Substitutions in a minibinder against a nuclear transport factor 2 family protein

An aspartate, flanked in sequence by a tryptophan and a leucine, places a negative charge in the largely helical site examined here. The target is a nuclear transport factor 2 family protein from a Gemmatimonadota bacterium, and the binder is a helical miniprotein of 77 residues. All structures and binding changes are computational predictions, not laboratory measurements.

Target sequence: MPSRLVAPISLLALLACATTEAPAPTPDPEVARAAVDSVLTALHQTASEGAWDLYFALYAPDAVFFGTDATERWSLEEFRGYASGSRGWTYEMTERHVFVDDDASTAWFDERLENAAYGETRGTGVLRRTDDGWKIAQYNLTIPIPNPLAAEFAERIRGLDAAPADTSATPE

Starting binder: NDDEEEIKRALAQILQILIEAKAQAEKGGSGSDEKAKKFASILQDIRKSFLKKFSSSGDDDVEEFEQAYQILLSILQ

Computed backbone of the complex, before any changes:
Amino acid sequence: MPSRLVAPISLLALLACATTEAPAPTPDPEVARAAVDSVLTALHQTASEGAWDLYFALYAPDAVFFGTDATERWSLEEFRGYASGSRGWTYEMTERHVFVDDDASTAWFDERLENAAYGETRGTGVLRRTDDGWKIAQYNLTIPIPNPLAAEFAERIRGLDAAPADTSATPE
Amino acid sequence: NDDEEEIKRALAQILQILIEAKAQAEKGGSGSDEKAKKFASILQDIRKSFLKKFSSSGDDDVEEFEQAYQILLSILQ
């Protein structure tokens, strides 16, 4: 004993046994689409549990996340900093479409999601096929505005950007 | 520490392996149940080793590991 050295080696040995049974998928479009779908499902599941190490492992190292606020364009390092302050967030997928290019090197998707705070949102993005599986290169999360409300919300957004906290208006 | 980072890396690799195995199972079917049972057994062995080594360490590390473990099990379902 030291058990510290034995324990890390034991974990690697168990993982090595598992990897001999699960080779990387061939470029079969059906399998590729299913793998991408599973990545996206795991993405939302890990986020809902606040399992951030697993969550961020689903991204390519150079990935970009676009949040629902227009100012939110995050590298993974920035996004991990934001996420670390949260116990998790839940986006329930209700509809998803996954597409894969001819050589199964690139995938893209769109999905409809439900969130308790924001209501319906849309996720879109791109994944790359790597030696370690499909990795998210871009995820864009959007709160879509219904057309009948678009002009009102645009005006309210412009007012928010233009209006300082103006308390110089006459108090009573 | 190095041991904690190695465990985190192993769990992330297991996640990717499970994702690929599940995708193959949805195509082919019959061999997938055996792979899922094998991975569940491997996950239980990893959990046992982690808890044995880190049972007296910080509560945050144990809680984080248990969360990751439960997520990996749910993916096997």
């Amino acid at each position: 004993m030291p058990s510290r050295l034995v324990a890390p080696i034991s974990l690697l040995a168990l993982l090595a046994c598992a990897t001999t049974e699960a080779p990387a998928p061939t470029p079969d479009p059906e399998v590729a689409r299913a793998a991408v779908d599973s990545v996206l499902t795991a993405l939302h599941q890990t986020a809902s549990e606040g399992a951030w190490d697993l969550y961020f492992a689903l991204y390519a190292p150079d990935a970009v996340f676009f949040g629902t606020d227009a100012t939110e364009r995050w590298s993974l390092e920035e996004f991990r900093g934001y996420a670390s302050g949260s116990r998790g967030w839940t986006y329930e997928m209700t509809e998803r479409h996954v597409f894969v290019d001819d050589d199964a090197s690139t995938a893209w998707f769109d999905e409809r999601l439900e969130n308790a705070a924001y209501g319906e949102t849309r996720g879109t993005g791109v994944l790359r096929r790597t030696d370690d599986g499909w990795k998210i290169a871009q995820y864009n999360l959007t709160i879509p505005i219904p057309n009948p409300l678009a002009a009102e919300f645009a005006e309210r957004i412009r007012g928010l950007d233009a209006a300082p906290a103006d308390t110089s208006a006459t108090p009573e | 520490n190095d041991d904690e980072e190695e465990i985190k890396r192993a769990l992330a690799q297991i996640l990717q392996i499970l994702i690929e195995a599940k995708a193959q199972a949805e195509k082919g079917g019959s061999g997938s149940d055996e792979k899922a049972k094998k991975f569940a057994s491997i996950l239980q062995d990893i959990r046992k080793s982690f808890l044995k080594k880190f049972s007296s360490s910080g509560d945050d590390d144990v809680e984080e590991f248990e969360q990751a473990y439960q997520i990996l099990l749910s993916i096997l379902q």

Initially, the binder's first helix lies along target Val31, Ala34, Ala35 and Val39 and reaches Asp53, Leu54 and Leu58, while its third helix meets Gln45, Thr46, Glu49 and Leu54. Each step is compared with the baseline, the best design up to that point.

Step 1. A21L replaces an alanine in the binder's first helix that has no consistent contact with the target. The complex is predicted to be about as stable as before, and the baseline stands. Leu21 finds no lasting partner either, so its added hydrophobic surface appears to go unused.

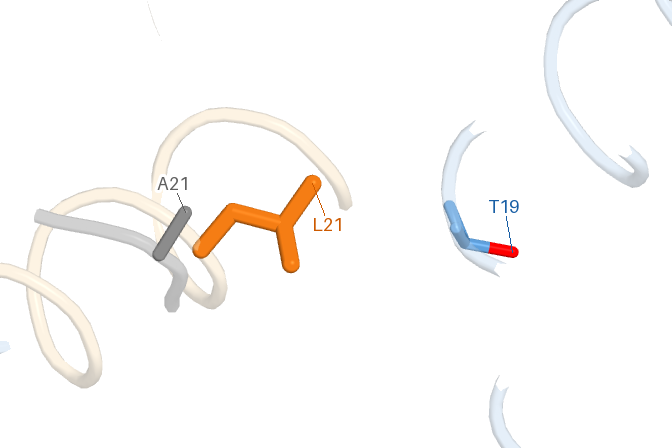
A21L near target Thr19, with the old side chain in gray, the new one in orange and the target in blue. The close-ups each come from a single predicted structure, whose polar contacts are dashed; the text goes by what most predictions agree on, which may be fewer bonds.

Step 2. E20Q/E26K alters binder Glu20, which grazes target Ala35 and Trp134, and Glu26, which grazes Ala34. No appreciable change in stability is predicted, and the pair is dropped. Gln20 still brushes Ala35, and Lys26 brushes Ala34 and Asp37 without forming a salt bridge. Such marginal contacts may be fairly insensitive to charge.

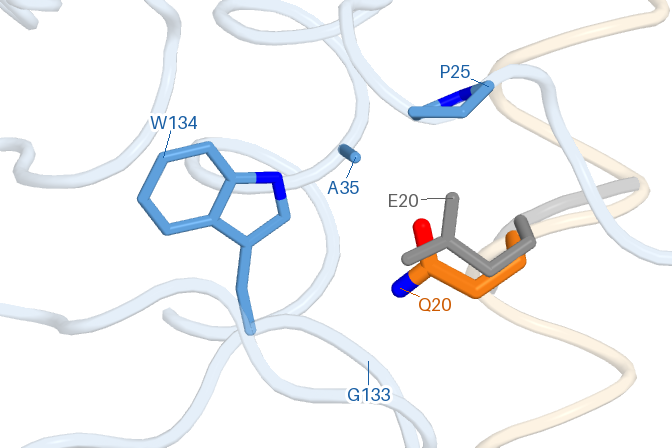
E20Q with target Pro25, Ala35, Gly133 and Trp134.

Step 3. R9K exchanges one positive side chain for another at a first-helix position with no regular target partner. Predicted stability is essentially unchanged, so Arg9 stays. The lysine also remains clear of the target, consistent with a conservative change outside the interface.

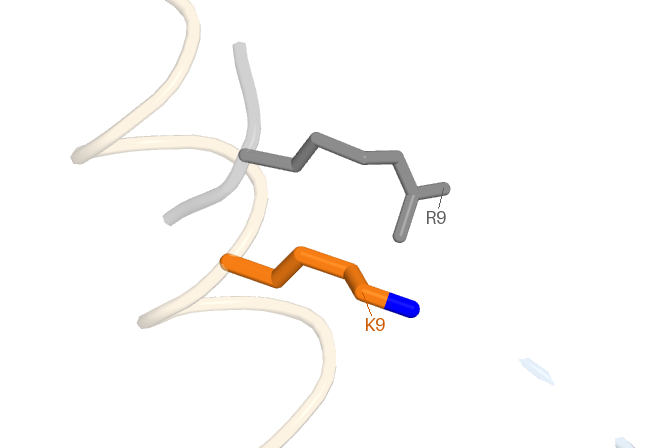
R9K, with no target residue close enough to draw.

Step 4. K38A shortens a lysine in the binder's second helix that makes no persistent target contact. The substitution is predicted to leave the complex about equally stable and is not adopted. Ala38 likewise has no partner. Elsewhere, binder Glu6 meets target Leu5 and binder Leu72 leaves target Leu54, with no evident net effect.

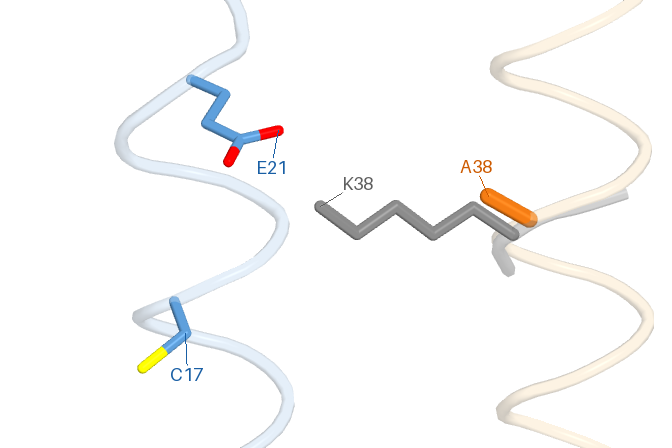
K38A with target Cys17 and Glu21.

Step 5. I17V trims a first-helix isoleucine that does not reliably touch the target. The predicted effect is neutral, and the baseline is retained. Val17 now rests against target Thr19, while binder Leu72 again loses target Leu54. These changes may offset each other or may both matter little.

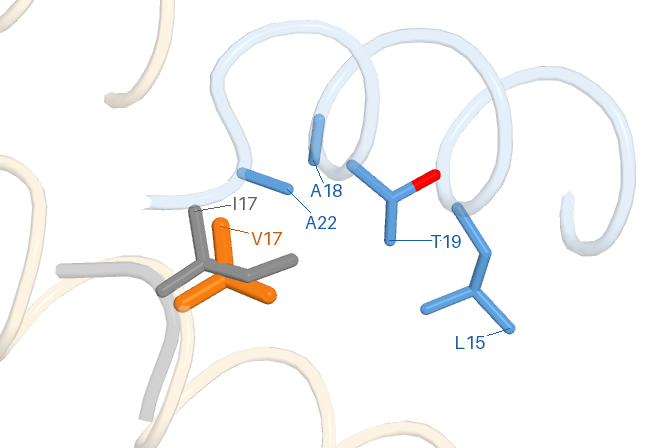
I17V with target Leu15, Ala18, Thr19 and Ala22.

Step 6. K22H/I75Y introduces rings at binder Lys22, lightly touching target Ser38, and Ile75, lightly touching Ala42. The pair is predicted to destabilize the complex and is discarded. The variant cannot be placed reliably, so its contacts are unknown. A rigid ring may fit poorly against this target helix, but neither substitution can be singled out.

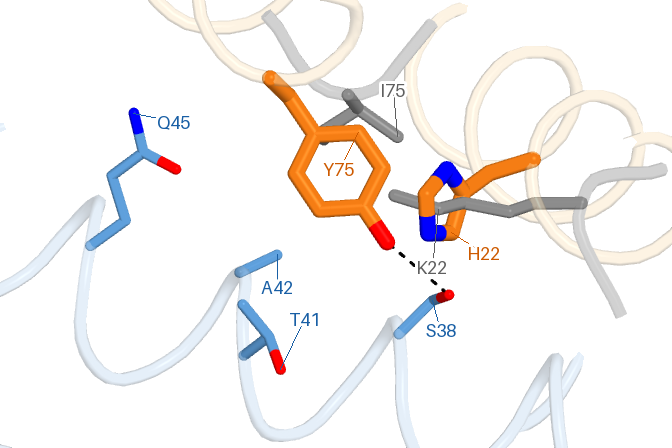
I75Y and K22H with target Ser38, Thr41, Ala42 and Gln45.

Step 7. K8M/K27A removes lysines from both ends of the first helix. Binder Lys8 forms a salt bridge with target Asp53, while Lys27 forms one with Asp28 and lies against Val31. Together the substitutions are predicted to stabilize the complex, and both enter the baseline. Met8 only skims Asp53, Ala27 keeps Val31, and binder Ala23 now reaches Val31 too, although Leu72 loses target Leu54. Exposed salt bridges often contribute little because water competes for both charges, and a closer nonpolar fit around Val31 may outweigh them. The individual contributions are unresolved.

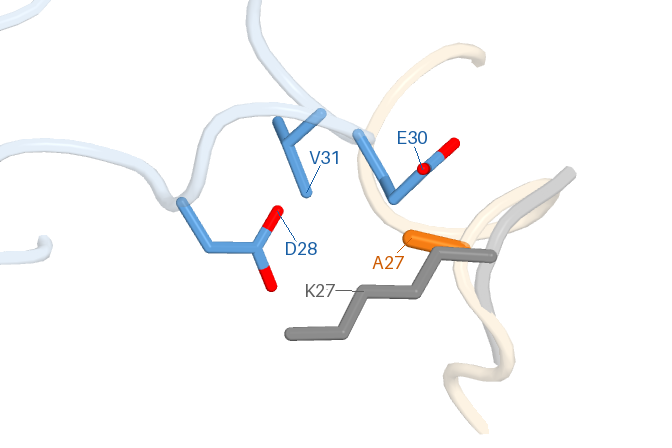
K27A with target Asp28, Glu30 and Val31.

Step 8. L15D/E20Y changes binder Leu15, seated against target Leu54 and Leu58, and Glu20, at the fringe of Ala35, Gly133 and Trp134. The combination is predicted to destabilize the complex severely and is rejected. No dependable binding arrangement emerges. Forcing a carboxylate against leucines would cost both hydration and hydrophobic contact, which makes L15D the likelier cause, though the bulky Tyr20 may contribute.

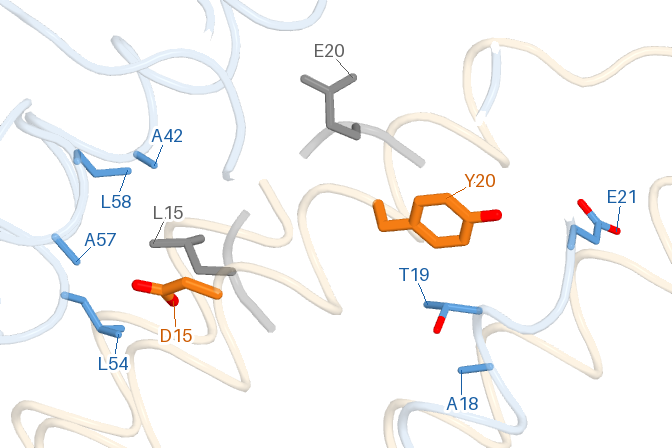
E20Y and L15D laid onto the baseline's pose, with target residues including Thr19, Glu21, Leu54 and Leu58.

Step 9. E20D/K35R shortens binder Glu20, still grazing target Ala35, Gly133 and Trp134, and replaces binder Lys35, the salt-bridge partner of target Glu21. A less stable complex is predicted, so the baseline holds. Asp20 no longer reaches Trp134, Arg35 loses the salt bridge despite its positive charge, and binder Ala23 slips off target Val31. Both charges are preserved, suggesting that side-chain length or shape matters at one position or both.

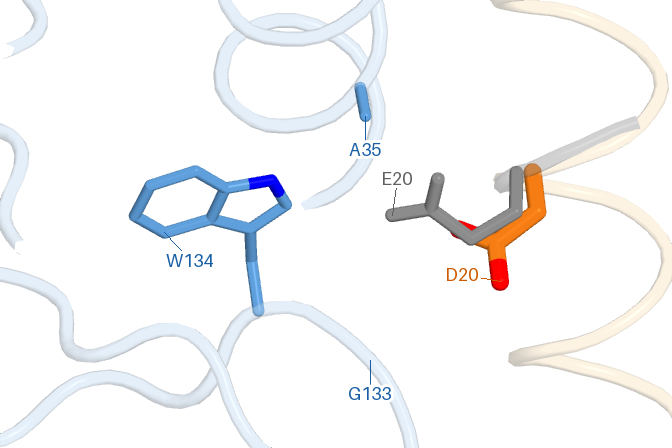
E20D with target Ala35, Gly133 and Trp134.

Step 10. K38A/A68S combines truncation of the unengaged binder Lys38 with a hydroxyl at Ala68, which faces target Leu54 from the third helix. This is predicted to stabilize the complex, and both substitutions are carried forward. Ser68 stays against Leu54, and Ala38 has no partner. Binder Gln16 and Glu64 gain hydrogen bonds to the backbones of target Trp134 and Asp53, respectively, and binder Leu72 regains Leu54. A subtle reseating of the helices could account for the gain. The neutral step 4 points toward A68S, but that comparison used a different baseline.

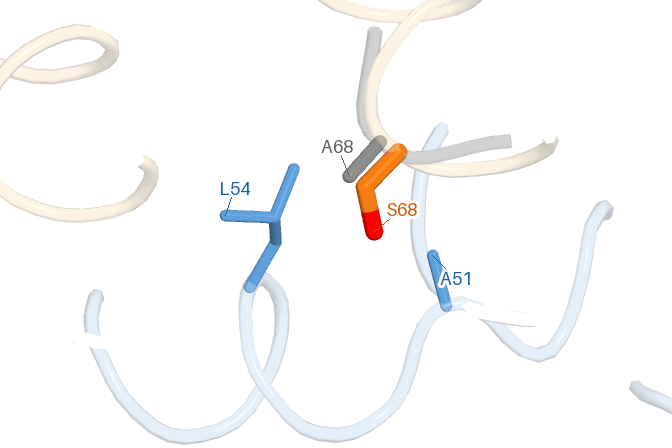
A68S with target Ala51 and Leu54.

Step 11. E20D/I71V shortens binder Glu20, now in a salt bridge with target Arg129, and Ile71, which lies across Gln45, Thr46 and Glu49. The variant is predicted to destabilize the complex and is set aside. Val71 retains those neighbors, but Asp20 loses its contact and the binder shifts. Binder Gln16 gives up its hydrogen bond, and Ile14 and Ile17 leave target Leu15 and Thr19. The overlap with step 9 casts suspicion on E20D without clearing I71V.

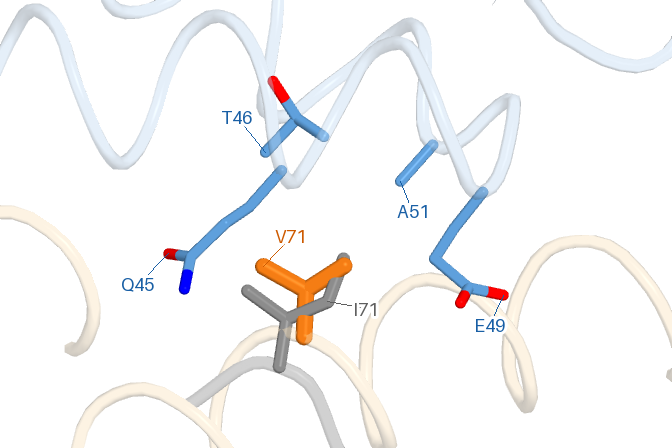
I71V with target Gln45, Thr46, Glu49 and Ala51.

Step 12. I42Y/E64R enlarges binder Ile42, adjacent to target Leu11, and reverses the charge of Glu64, which hydrogen-bonds to the backbone of target Asp53 despite their like charges. The complex is predicted to be neither stabilized nor destabilized, and the baseline remains. Tyr42 spreads over target Leu11, Leu12 and Leu15, and Arg64 forms a salt bridge with Asp53. These gains may be cancelled by the loss of the backbone bond and by binder Glu5 drawing near the similarly charged Asp53.

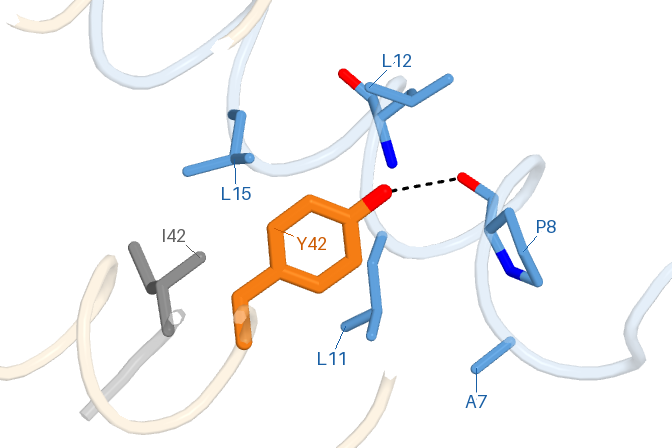
I42Y with target Ala7, Pro8, Leu11, Leu12 and Leu15.

Step 13. A21L is applied to the current baseline, in which binder Ala21 still lacks a regular target contact. Here it is predicted to stabilize the complex, and Leu21 is kept. The leucine gains no partner, so the contacts do not explain the result. It may support the binder's own fold, although the contrast with step 1 means any such benefit would depend on the surrounding sequence.

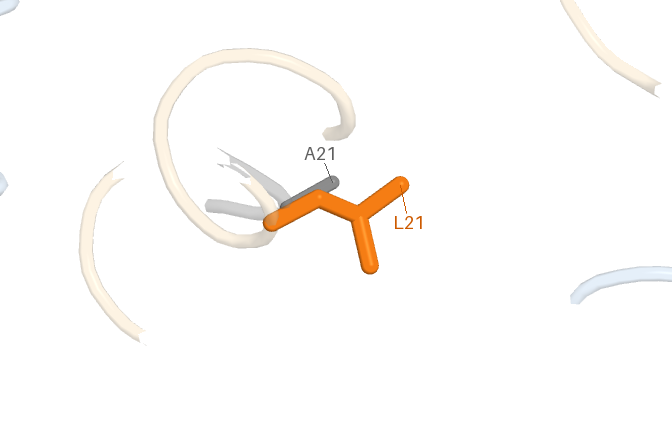
A21L, with no target residue near enough to be shown.

Step 14. A27T/E64K changes binder Ala27, resting on target Val31, and Glu64, which touches Ala51 and hydrogen-bonds to the backbones of Trp52 and Asp53. Destabilization is predicted, and neither substitution is retained. Thr27 touches Glu30 as well as Val31, but Lys64 disengages, and binder Ile71 trades target Gln45 for Leu54. Lysine cannot accept hydrogen bonds as glutamate does and, unlike the arginine of step 12, forms no compensating salt bridge. This is a plausible cause, though A27T may share responsibility.

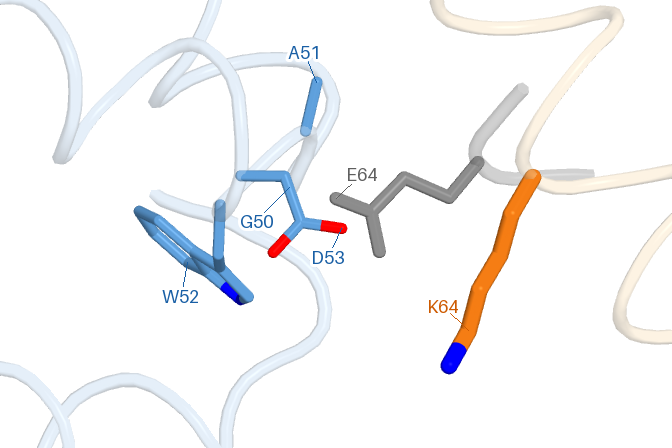
E64K with target Gly50, Ala51, Trp52 and Asp53.

Step 15. I17A/Q24E truncates binder Ile17, currently without a stable partner, and adds a charge at Gln24, which skims target Val31. Stability is predicted to stay roughly level, leaving the baseline in place. Ala17 remains unengaged and Glu24 still skims Val31. Binder Gln16 loses its bond to target Trp134 and binder Lys35 its salt bridge to target Glu21, suggesting that neither interaction is indispensable.

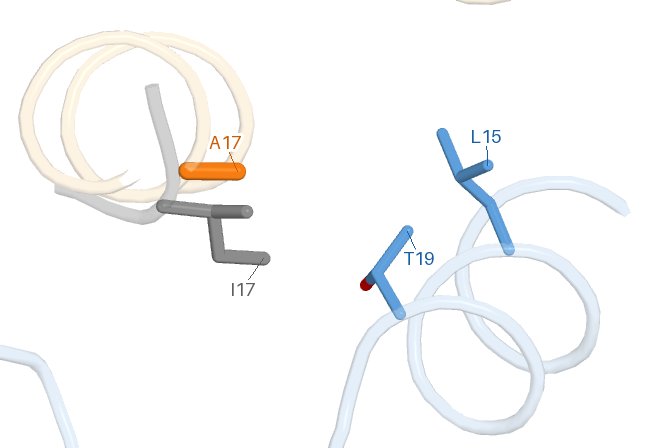
I17A with target Leu15 and Thr19.

Step 16. M8Q puts a polar amide in place of binder Met8, which now lies against target Asp53. This single substitution is predicted to destabilize the complex, so methionine stays. Gln8 still contacts Asp53, but the Gln16 hydrogen bond, the Lys35 salt bridge and the contact of binder Glu64 with target Ala51 disappear. Alongside step 7, this suggests that a nonpolar side chain at position 8 helps seat the binder, even beside an aspartate.

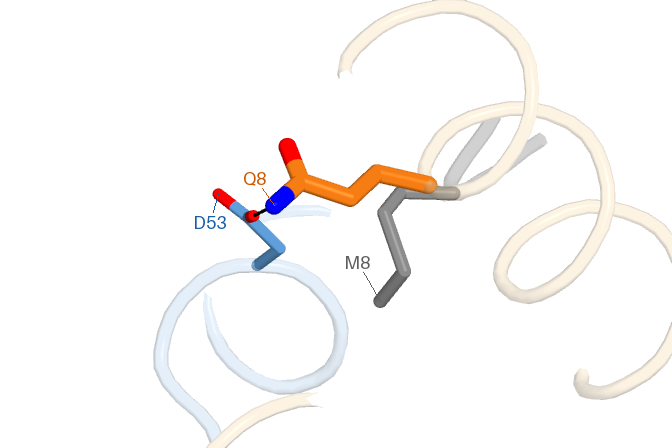
M8Q with target Asp53.

Step 17. I42L/E64K replaces binder Ile42, presently clear of the target, and Glu64, bonded to the backbones of target Trp52 and Asp53. The prediction is for a less stable complex, and the pair is not kept. Leu42 stays clear, and Lys64 merely grazes Asp53. Binder Gln16 loses target Asp132 and Trp134, and Ile71 again trades Gln45 for Leu54. A new hydrogen bond from binder Lys53 to the backbone of target Arg4 apparently does not compensate. The parallel with step 14 implicates E64K, although it is not tested alone.

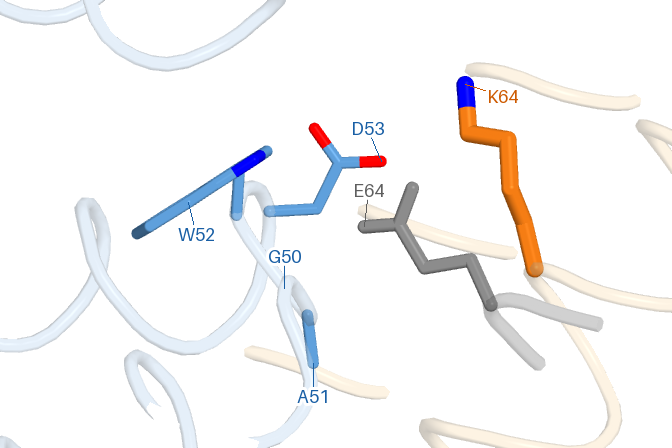
E64K beside target Gly50, Ala51, Trp52 and Asp53.

Step 18. E20D alone shortens binder Glu20, which in this baseline brushes target Val31 and Ala35. It is predicted to destabilize the complex, and Glu20 is retained. Asp20 brushes only Ala35, while binder Gln16 loses its hydrogen bond and Glu64 loses target Ala51. E20D could therefore account for the declines in steps 9 and 11. Since glutamine is tolerated in step 2, aspartate's shorter reach or lower helix propensity is a likelier cause than its charge.

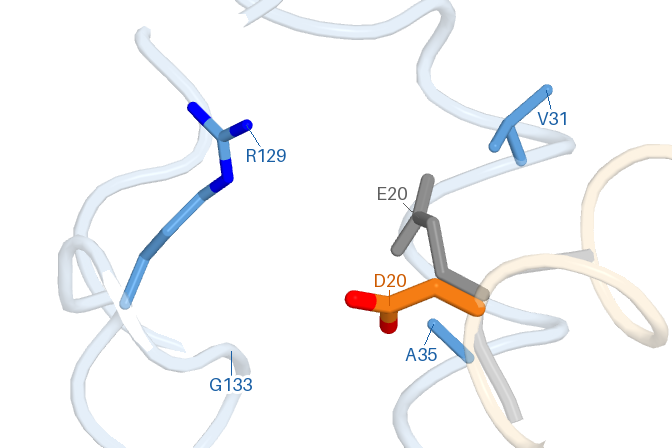
E20D with target Val31, Ala35, Arg129 and Gly133.

The best design overall is that of step 13, carrying K8M/A21L/K27A/K38A/A68S. It is predicted to form a far more stable complex than the starting binder, with a confidently modelled interface.

Final binder: NDDEEEIMRALAQILQILIELKAQAEAGGSGSDEKAKAFASILQDIRKSFLKKFSSSGDDDVEEFEQSYQILLSILQ

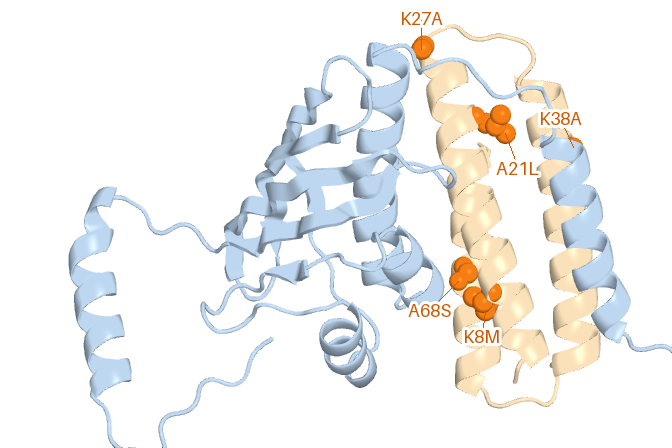
The final complex, with the target in pale blue, the binder in pale orange and the side chains that differ from the start as orange spheres.

For this target, the predictions favor a nonpolar face on the binder's first helix: Met8 against target Asp53, Leu15 against Leu58, Ile19 against Ala35, Ser38 and Val39, and small side chains at Ala23 and Ala27 around Val31. On the third helix, they favor a small residue such as Ser68 against target Leu54 and the branched, hydrophobic Ile71 across Gln45, Thr46 and Glu49. Leu21 is preferred in the final background despite making no consistent contact.

Polar binder residues complete the modelled interface. Glu64 hydrogen-bonds to the backbones of target Trp52 and Asp53, Gln16 to the backbone of Trp134, and Ser74 to Gln45, while Lys35 pairs with target Glu21. Binder positions 16, 19, 23 and 74 are not varied, so their roles rest on the structures alone.

The predictions argue most directly against glutamine at binder position 8 and aspartate at position 20. Paired substitutions also count against a charge at position 15, lysine at position 64, and rings at positions 22 and 75 together. Overall, they favor close nonpolar fit and hydrogen bonds to the target backbone over simply placing positive charges opposite the target's aspartates.